# Mutating an antibody Fv against Arabidopsis thaliana non-specific lipid-transfer protein 2

Target sequence: LMSCGTVNGNLAGCIAYLTRGAPLTQGCCNGVTNLKNMASTTPDRQQACRCLQSAAKAVGPGLNTARAAGLPSACKVNIPYKISASTNCNTVR

Starting Fv, numbered sequentially along each chain: VH: QVQLVQSGAEVKKPGASVKVSCKASGYTDILLTIHWVRQAPGQGLEWIGYIFPYHDVAYYNQKFKNRVTMTRDTSTSTAYMELSRLRSEDTAVYYCARLTVIMETLSVVLDIWGQGTTLTVSS VL: DIQMTQSPSSLSASVGDRVTITCKASQSLLENGNNQLNWYQQKPGKAPKLLIYAASSLASGVPSRFSGSGSGTDFTLTISPVQAEDFATYYCQQDKKAPYTFGAGTKLELK

The predicted pose of the binder on its target:
């Protein structure tokens, strides 16, 4: 299974966008693309979903939840689930 | 195994500043979050805020917002908390702690704590 | 901010006793089916140690004589039977919404 260390590493370029309102960068979107490409099985996608929820909780009140939920779309990456604390990751296909 | 080691005890006069360090050793995640909590003598625990050391993003309890600054040095895996304009009420033990999110419940826990740094503010 | 009220502030017990400590939150700590409530133990001169997360789940290495229960706003930590090493101060903490506030603590003393 994909590790949360790997997921977090690919999100690093996105933190400023998700917290401080910085512009979306290509580095951030490259990370999102890498996550999509690495999550090639249903167990990997479920694990990536759980890692993303954990990261959102760790960031806490500074997280821009609208930007987080819209990040795949903003990067033009098709992710088959919502990046949201309320998503049931067990339902991700 | 992750360990957090804090700098030594400090004695300061009112109006001064103090900077406490918290060095993380062992595995560290790029999203490592270090929380700071203090405990005045005979009192309970009071949350101060947190920092993401690798991203220079910090969030402060509103009570401390204009007196506390949290910074980091990623080359030494060290987080810092600086408290300015010290008052006698700031006398406390200051702890750093690692946040861990328990994935099955999304519980936010402080599972590894530094040993504490005693600050005494007196004339 | 979510206020956490613990009771009692202190209690005395003998080794072998069953003790109960309560914690009440100013608003529900349920989130997505999980109670966002943790319990910590702190011995004098030492940092707090996590005992229980999600109201009732034991942290790694914590003896089964510790148990947590409750839901929503009302939570209980139970120690049965009390051992000599359990004389300490116990704190609840909510992790639903920052600032992650603690209760004022309950000191468990040897009778």
């Amino acid at each position: 299974l994909m590790s949360c260390g790997t997921v977090n590493g690919n999100l690093a370029g996105c933190i400023a966008y998700l917290t401080r309102g910085a512009p979306l960068t290509q580095g951030c979107c490259n990370g999102v693309t890498n996550l999509k490409n690495m999550a090639s099985t249903t167990p990997d996608r479920q694990q990536a979903c759980r890692c993303l929820q954990s990261a959102a909780k760790a960031v806490g009140p500074g997280l821009n939840t609208a930007r987080a939920a819209g990040l795949p779309s903003a990067c033009k990456v098709n992710i088959p689930y919502k990046i949201s604390a309320s998503t049931n990751c067990n339902t991700v296909r | 195994q992750v360990q957090l080691v804090q700098s030594g005890a400090e004695v300061k006069k009112p109006g001064a500043s103090v900077k406490v360090s918290c060095k993380a050793s062992g595995y560290t995640d790029i999203l490592l979050t270090i929380h700071w909590v203090r405990q005045a003598p005979g009192q309970g625990l009071e949350w101060i805020g947190y920092i993401f050391p690798y991203h220079d993003v910090a969030y402060y309890n509103q009570k401390f917002k204009n007196r506390v600054t949290m910074t980091r040095d990623t080359s030494t895996s060290t987080a810092y908390m600086e408290l300015s304009r010290l008052r006698s009420e700031d006398t406390a033990v200051y702890y750093c702690a690692r946040l861990t999110v328990i994935m099955e419940t999304l519980s936010v826990v402080l599972d590894i704590w530094g040993q504490g740094t005693t600050l005494t503010v007196s004339s | 901010d979510i206020q956490m009220t613990q009771s009692p502030s202190s209690l005395s017990a003998s080794v072998g006793d069953r003790v109960t400590i309560t914690c009440k939150a100013s608003q529900s700590l349920l989130e997505n089916g999980n109670n966002q409530l943790n319990w910590y133990q702190q011995k004098p001169g030492k940092a707090p140690k996590l005992l229980i997360y999600a109201a009732s789940s034991l942290a790694s290495g914590v003896p089964s004589r510790f148990s947590g229960s409750g839901s929503g706003t009302d939570f209980t930590l139970t120690i049965s039977p009390v051992q000599a090493e359990d004389f300490a101060t116990y704190y609840c903490q909510q992790d639903k919404k920052a600032p992650y506030t603690f209760g004022a603590g309950t000191k468990l003393e040897l009778k």

Every structure and outcome here is a computed prediction, not a laboratory measurement.

## Heavy Y50L, F52W, D56Q and light A98Y

Heavy Tyr50 hydrogen-bonds to the target's Val59 backbone and, like light Ala98, touches target Pro61. Heavy Phe52 covers target Ala58 and Val59, while heavy Asp56 grazes target Arg20. How do these mutations change binding?

They sharply erode predicted binding, so the starting design remains the parent sequence. No reliable pose emerges, but leucine cannot make tyrosine's hydrogen bond, which may contribute.

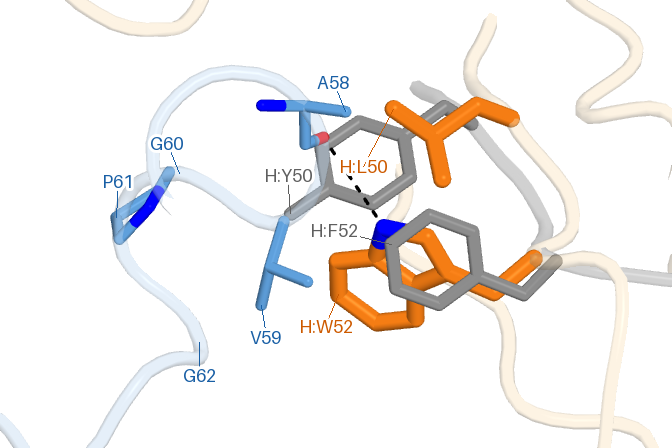
Heavy F52W and Y50L, old side chains gray and new ones orange, with target Ala58 through Gly62 in blue. Dashes in these pictures mark polar contacts in a single prediction; some don't hold up in repeat predictions, and the text doesn't count them.

## Heavy H55F, V57I and light Q36A, A98G

Heavy His55 contacts target Ala12, Ile15 and Arg20, the last shared with heavy Val57. Light Gln36 grazes target Lys57, and light Ala98 meets target Pro61. Is this variant beneficial, detrimental or neutral?

It is predicted to be beneficial and becomes the parent sequence. Heavy Phe55 keeps both nonpolar contacts but loses a backbone hydrogen bond to target Arg20. Heavy Ile57 adds target Ile15 and Ala16, and light Tyr100 meets target Pro61 as the shortened light residues recede. Fuller hydrophobic coverage of the helix may explain the gain.

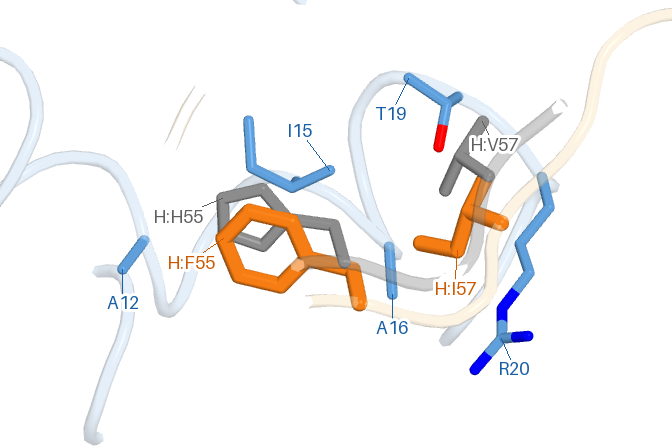
Heavy V57I and H55F with target Ala12, Ile15, Ala16 and Arg20.

## Heavy I57V, T100R and light A36E, G98A

Heavy Ile57 spans target Ile15, Ala16 and Arg20, and light Gly98 skims target Pro61. The other two lack steady contacts. Does this variant bind worse than the parent sequence?

Yes, it is predicted to bind worse and is dropped. Heavy Val57 trades target Ile15 and Ala16 for Thr19, and light Glu31 loses its salt bridge to target Lys57. Either loss could matter.

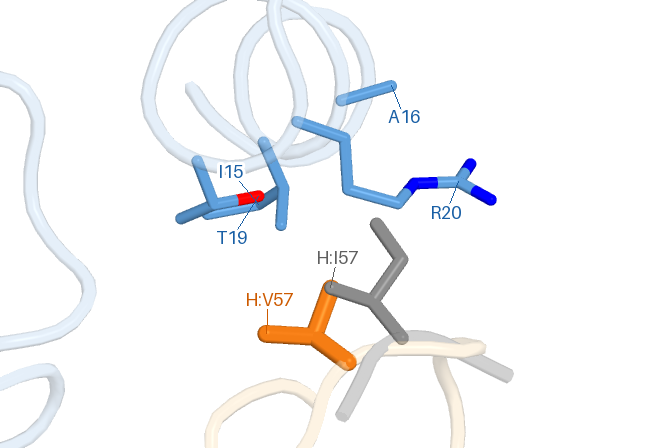
Heavy I57V with target Ile15, Ala16, Thr19 and Arg20.

## Heavy I57Y, V101Q and L106W

Heavy Ile57 lies against the target's Ile15 helix. Heavy Val101 touches target Ser54, Lys57 and Ala58, and heavy Leu106 touches target Gln53 and Lys57. What happens to binding?

Predicted binding falls steeply, and the parent sequence stays. The Fv cannot be placed reliably, so crowding by three larger side chains is only a guess.

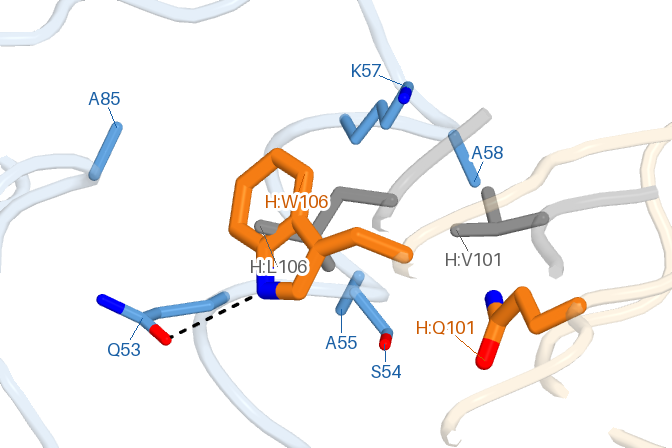
Heavy L106W and V101Q with target Gln53, Ser54, Lys57 and Ala58.

## Heavy T33Y, F55I and light K96E, Y100N

Heavy Phe55 covers target Ala12 and Ile15, and light Tyr100 covers target Pro61. Heavy Thr33 and light Lys96 graze target Ala58 and Lys57, respectively. Do the mutations help, harm or do neither?

They do great harm in the prediction and are discarded. Heavy Tyr33 settles against target Ala58, but heavy Ile55 loses target Ala12 and light Asn100 leaves target Pro61. Removing two aromatic surfaces probably outweighs adding one.

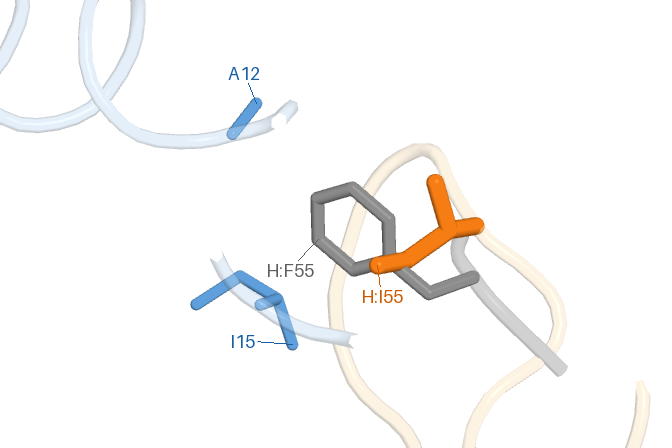
Heavy F55I with target Ala12 and Ile15.

## Heavy D29H, L106Y and light G98P, Y100D

Heavy Asp29 brushes target Asn8, and heavy Leu106 rests against target Gln53 and Lys57. Light Tyr100 and, faintly, light Gly98 touch target Pro61. Is the result a weaker binder?

Yes, it is predicted to be far weaker and is dropped. No dependable pose shows why, though a charged aspartate seems a poor partner for proline's nonpolar ring.

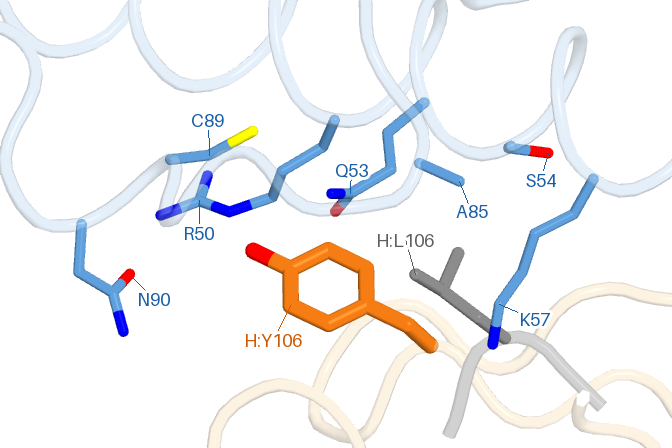
Heavy L106Y with target Gln53, Lys57 and Ala85.

## Heavy F55I, L99W and light N32T

Heavy Phe55 contacts target Ala12 and Ile15, and heavy Leu99 contacts target Ala58. Light Asn32 hydrogen-bonds to the target's Ala85 backbone. How does binding respond?

Modelled binding drops greatly, leaving the parent sequence in place. The pose is uncertain, but tryptophan may be too bulky where leucine fits.

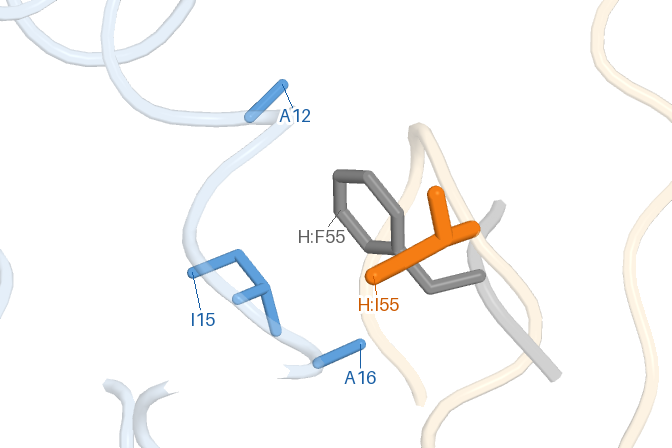
Heavy F55I with target Ala12, Ile15 and Ala16.

## Heavy F52L and L106N

Heavy Phe52 bridges target Ile15 and Val59, while heavy Leu106 lies along target Gln53 and Lys57. Is this pair beneficial, detrimental or neutral?

It is predicted to be detrimental and is not kept. Heavy Leu52 only skims target Val59. Heavy Asn106 gains a backbone hydrogen bond to target Lys57 but loses target Gln53. New hydrogen bonds, here and elsewhere, apparently fail to repay the lost packing.

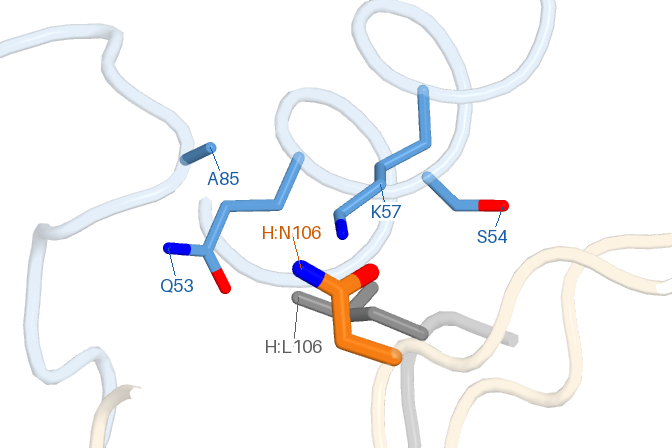
Heavy L106N with target Gln53, Ser54, Lys57 and Ala85.

## Heavy F55L, V108D and light N32Q

Heavy Phe55 touches target Ala12 and Ile15, heavy Val108 touches target Lys57, and light Asn32 engages target Ala85 and Ser86. Does this variant bind less well?

Yes, far less well by prediction, so it is dropped. Heavy Leu55 keeps its partners, heavy Asp108 forms a salt bridge with target Lys57, and light Gln32 adds a hydrogen bond to the target's Thr87 backbone. However, the pose shifts and heavy Leu31 leaves target Asn8 and Ile15, which may cost more than the polar contacts return.

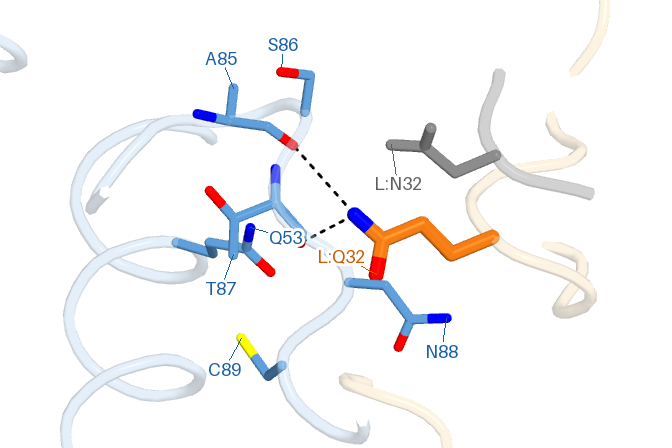
Light N32Q with target Ala85, Ser86, Thr87 and Asn88.

## Heavy Y59W and M103P

Heavy Tyr59 lies over target Pro61 and Gly62, and heavy Met103 reaches target Cys4, Arg50 and Ser54. What do the mutations do to binding?

They erode predicted binding and are not kept. Heavy Trp59 holds the same loop, while heavy Pro103 only brushes target Ser54. Either the larger ring or the lost methionine contacts could be responsible.

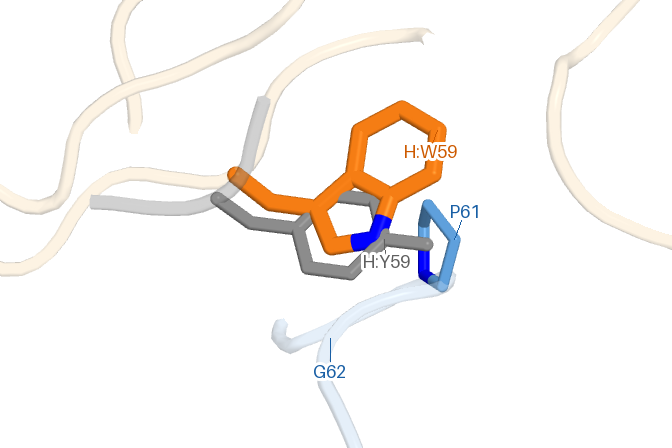
Heavy Y59W with target Pro61 and Gly62.

## Heavy V108R and L110F

In CDR-H3, heavy Val108 touches target Lys57, while heavy Leu110 has no steady target partner. Is this variant favorable, unfavorable or neutral?

It is predicted to be favorable and becomes the parent sequence. Heavy Arg108 lies against target Lys57 and hydrogen-bonds to its backbone, which may outweigh the repulsion between their positive charges. Heavy Phe110 makes no steady contact but could help indirectly.

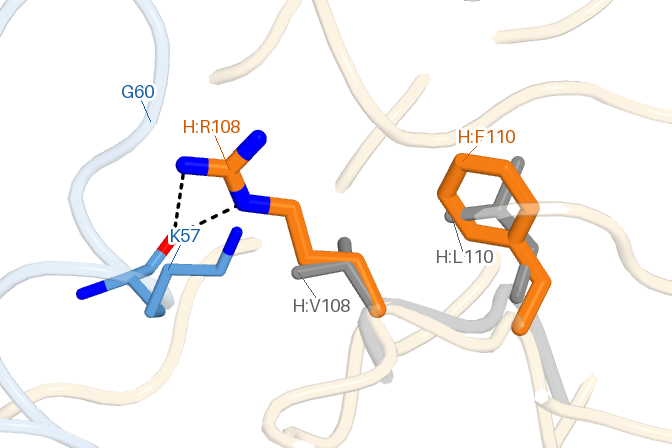
Heavy V108R and L110F with target Lys57 and Gly60.

## Heavy M103P and light G98A

Heavy Met103 contacts target Cys4 and Arg50, and light Gly98 grazes target Pro61. Is this a worse binder than the parent sequence?

No, predicted binding is about the same, and the parent sequence stays. Heavy Pro103 gives up both contacts, while light Ala98 takes over target Pro61 from light Tyr100. The methionine may be dispensable, or the alanine may compensate.

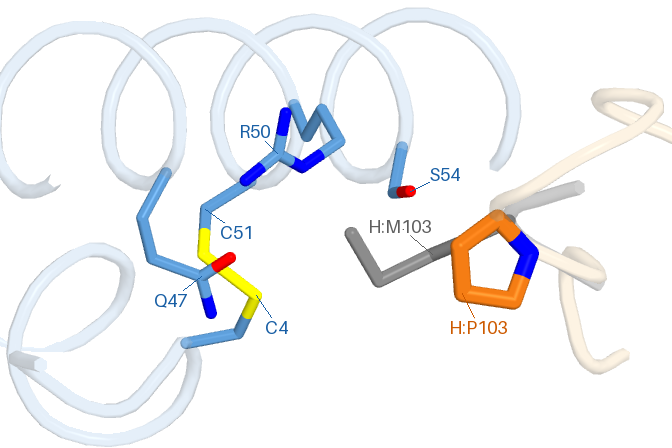
Heavy M103P with target Cys4, Arg50 and Ser54.

## Heavy L32G and D56P

Heavy Leu32 has no lasting target contact, and heavy Asp56 only brushes target Arg20. How does binding change?

Predicted binding stays much as it is, and neither mutation is kept. Heavy Gly32 remains out of contact, and heavy Pro56 makes a backbone hydrogen bond to target Arg20. Gains and losses across the interface seem to cancel.

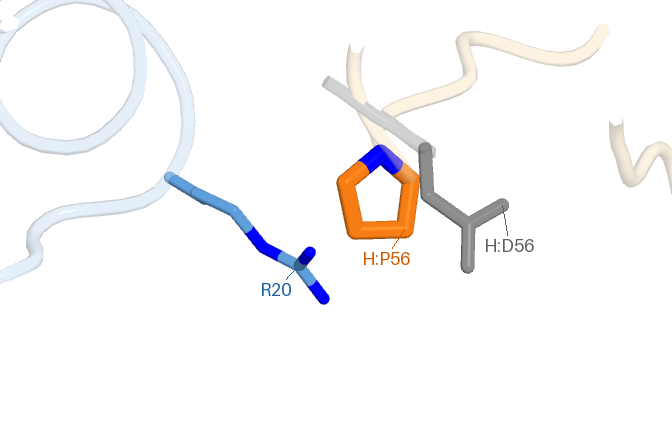
Heavy D56P with target Arg20.

## Heavy D29Q, V101Y, L106S and light E31W

Heavy Asp29 hydrogen-bonds to target Asn8. Heavy Val101 and Leu106 press against target Lys57, which forms a salt bridge with light Glu31. Is this set beneficial, detrimental or neutral?

It is predicted to be strongly detrimental and is discarded. No trustworthy pose results, but replacing three partners of target Lys57, including its countercharge, is a plausible cause.

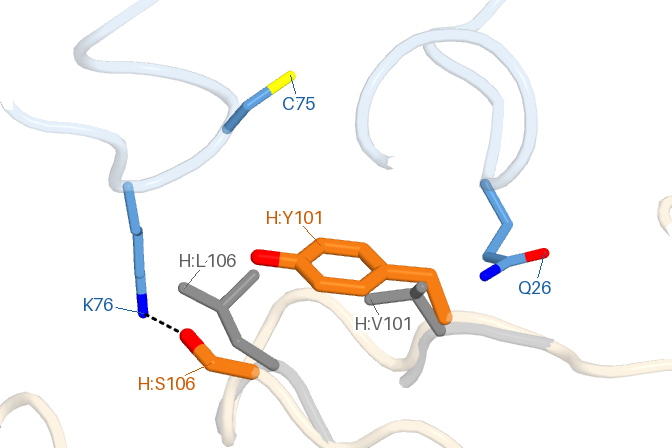
Heavy V101Y and L106S, with the parent binder overlaid on the variant's pose, and target Gln26, Cys75 and Lys76.

## Heavy T33I, Y50L and R108Q

Heavy Thr33 skims target Ala58. Heavy Tyr50 hydrogen-bonds to the target backbone at Val59 and Gly62, and heavy Arg108 does so at Lys57. Does binding suffer?

Yes, severely in the prediction, so the parent sequence stays. Heavy Ile33 meets target Ala58, and heavy Gln108 preserves the backbone bond. Heavy Leu50 touches target Pro61 but makes neither hydrogen bond, so the missing hydroxyl is a likely contributor.

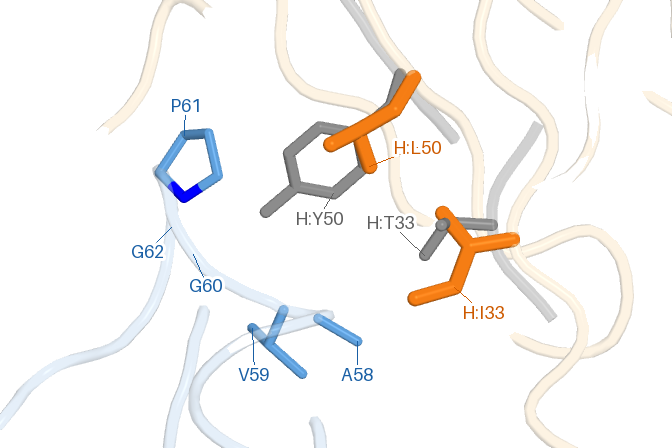
Heavy Y50L and T33I with target Ala58 through Gly62.

## Heavy I57E, Y59I, L106H and R108N

Heavy Ile57 covers target Ile15, Ala16 and Arg20, and heavy Tyr59 covers target Pro61 and Gly62. Heavy Leu106 and Arg108 both contact target Lys57. What is the effect on binding?

Computed binding weakens greatly, and the variant is dropped. The pose is unresolved, though glutamate probably suits the target's nonpolar Ile15 patch poorly.

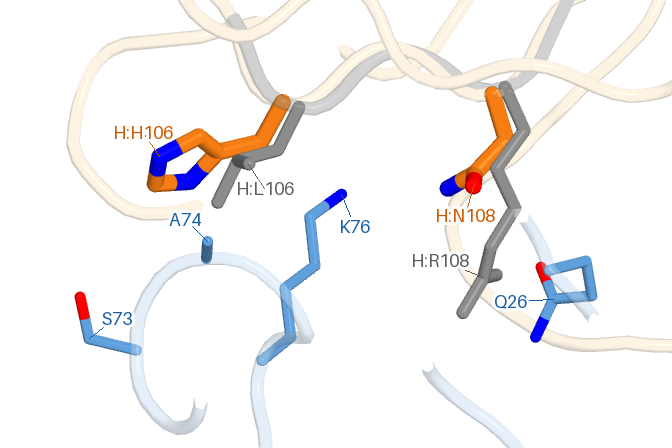
Heavy L106H and R108N, with the parent binder overlaid on the variant's pose, and target Gln26, Ser73, Ala74 and Lys76.

## Heavy P53L, Y54K and T100L

Heavy Pro53 and Tyr54 in CDR-H2 and heavy Thr100 in CDR-H3 make no steady target contacts. Is mutating them beneficial, detrimental or neutral?

It is predicted to be beneficial, and this variant becomes the parent sequence. The new residues also lack steady contacts, so the interface does not explain the gain. An effect on loop shape is possible.

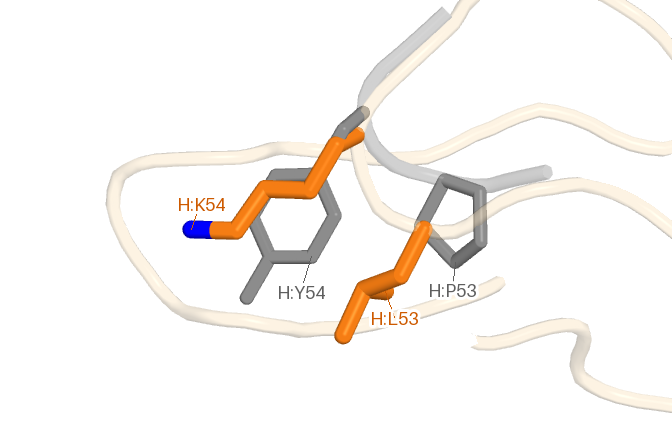
Heavy P53L and Y54K, with no target residue near enough to draw.

## Heavy I57F, V101N and L106W

Heavy Ile57 touches target Ile15, Ala16 and Arg20. Heavy Val101 meets target Ser54, Lys57 and Ala58, and heavy Leu106 meets target Gln53, Lys57 and Ala85. Is this variant a poorer binder?

Yes, it is predicted to be far poorer and is dropped. Heavy Trp106 keeps its partners, but heavy Phe57 leaves target Ile15 and Ala16, and heavy Asn101 hydrogen-bonds to target Ser54 while losing Ala58. Compact aliphatic side chains seem to fit these helices better.

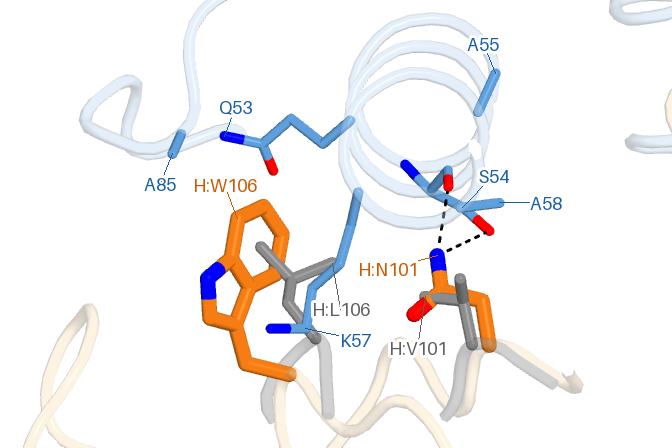
Heavy V101N and L106W with target Gln53, Ser54, Lys57 and Ala58.

## Heavy P53L, Y54K, H55F, V57I, T100L, V108R, L110F and light Q36A, A98G together

The best design carries these mutations, has a confidently modelled interface and is predicted to bind far better than the start.

Final sequence: VH: QVQLVQSGAEVKKPGASVKVSCKASGYTDILLTIHWVRQAPGQGLEWIGYIFLKFDIAYYNQKFKNRVTMTRDTSTSTAYMELSRLRSEDTAVYYCARLLVIMETLSRVFDIWGQGTTLTVSS VL: DIQMTQSPSSLSASVGDRVTITCKASQSLLENGNNALNWYQQKPGKAPKLLIYAASSLASGVPSRFSGSGSGTDFTLTISPVQAEDFATYYCQQDKKGPYTFGAGTKLELK

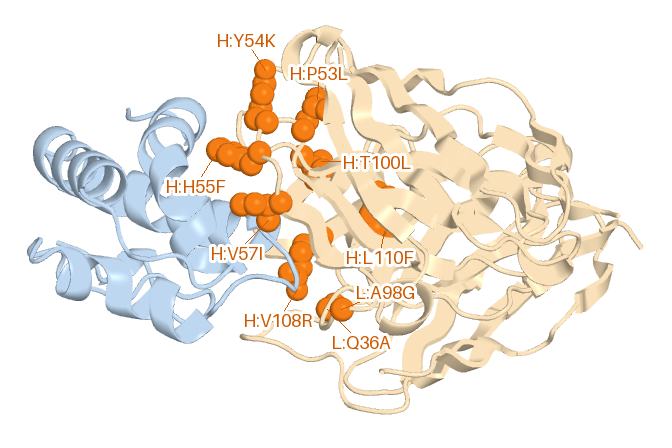
The final complex, target pale blue and binder pale orange, with mutated side chains as orange spheres.

## What does this target want from a binder?

Because mutations always come in groups, each positional preference is an inference. The predictions favor hydrophobic cover around target Ala12, Ile15 and Ala16, from heavy Leu31, Phe52, Phe55 and Ile57. At the target's Val59 to Gly62 stretch they favor tyrosines: heavy Tyr50 for backbone hydrogen bonds, with heavy Tyr59 and light Tyr100 against target Pro61.

Around target Lys57 they favor aliphatic heavy Val101 and Leu106, a backbone hydrogen bond from heavy Arg108 and a negative charge at light Glu31. Polar heavy Asp29 and light Asn32 add hydrogen bonds to target Asn8 and Ala85, respectively.

The predictions disfavor variants that remove the rings at heavy 50, 52 and 55 or light 100, or that put aromatic or polar side chains at heavy 57, 101 and 106. Extra polar contacts appear to be a poor trade when they cost coverage of target Ile15.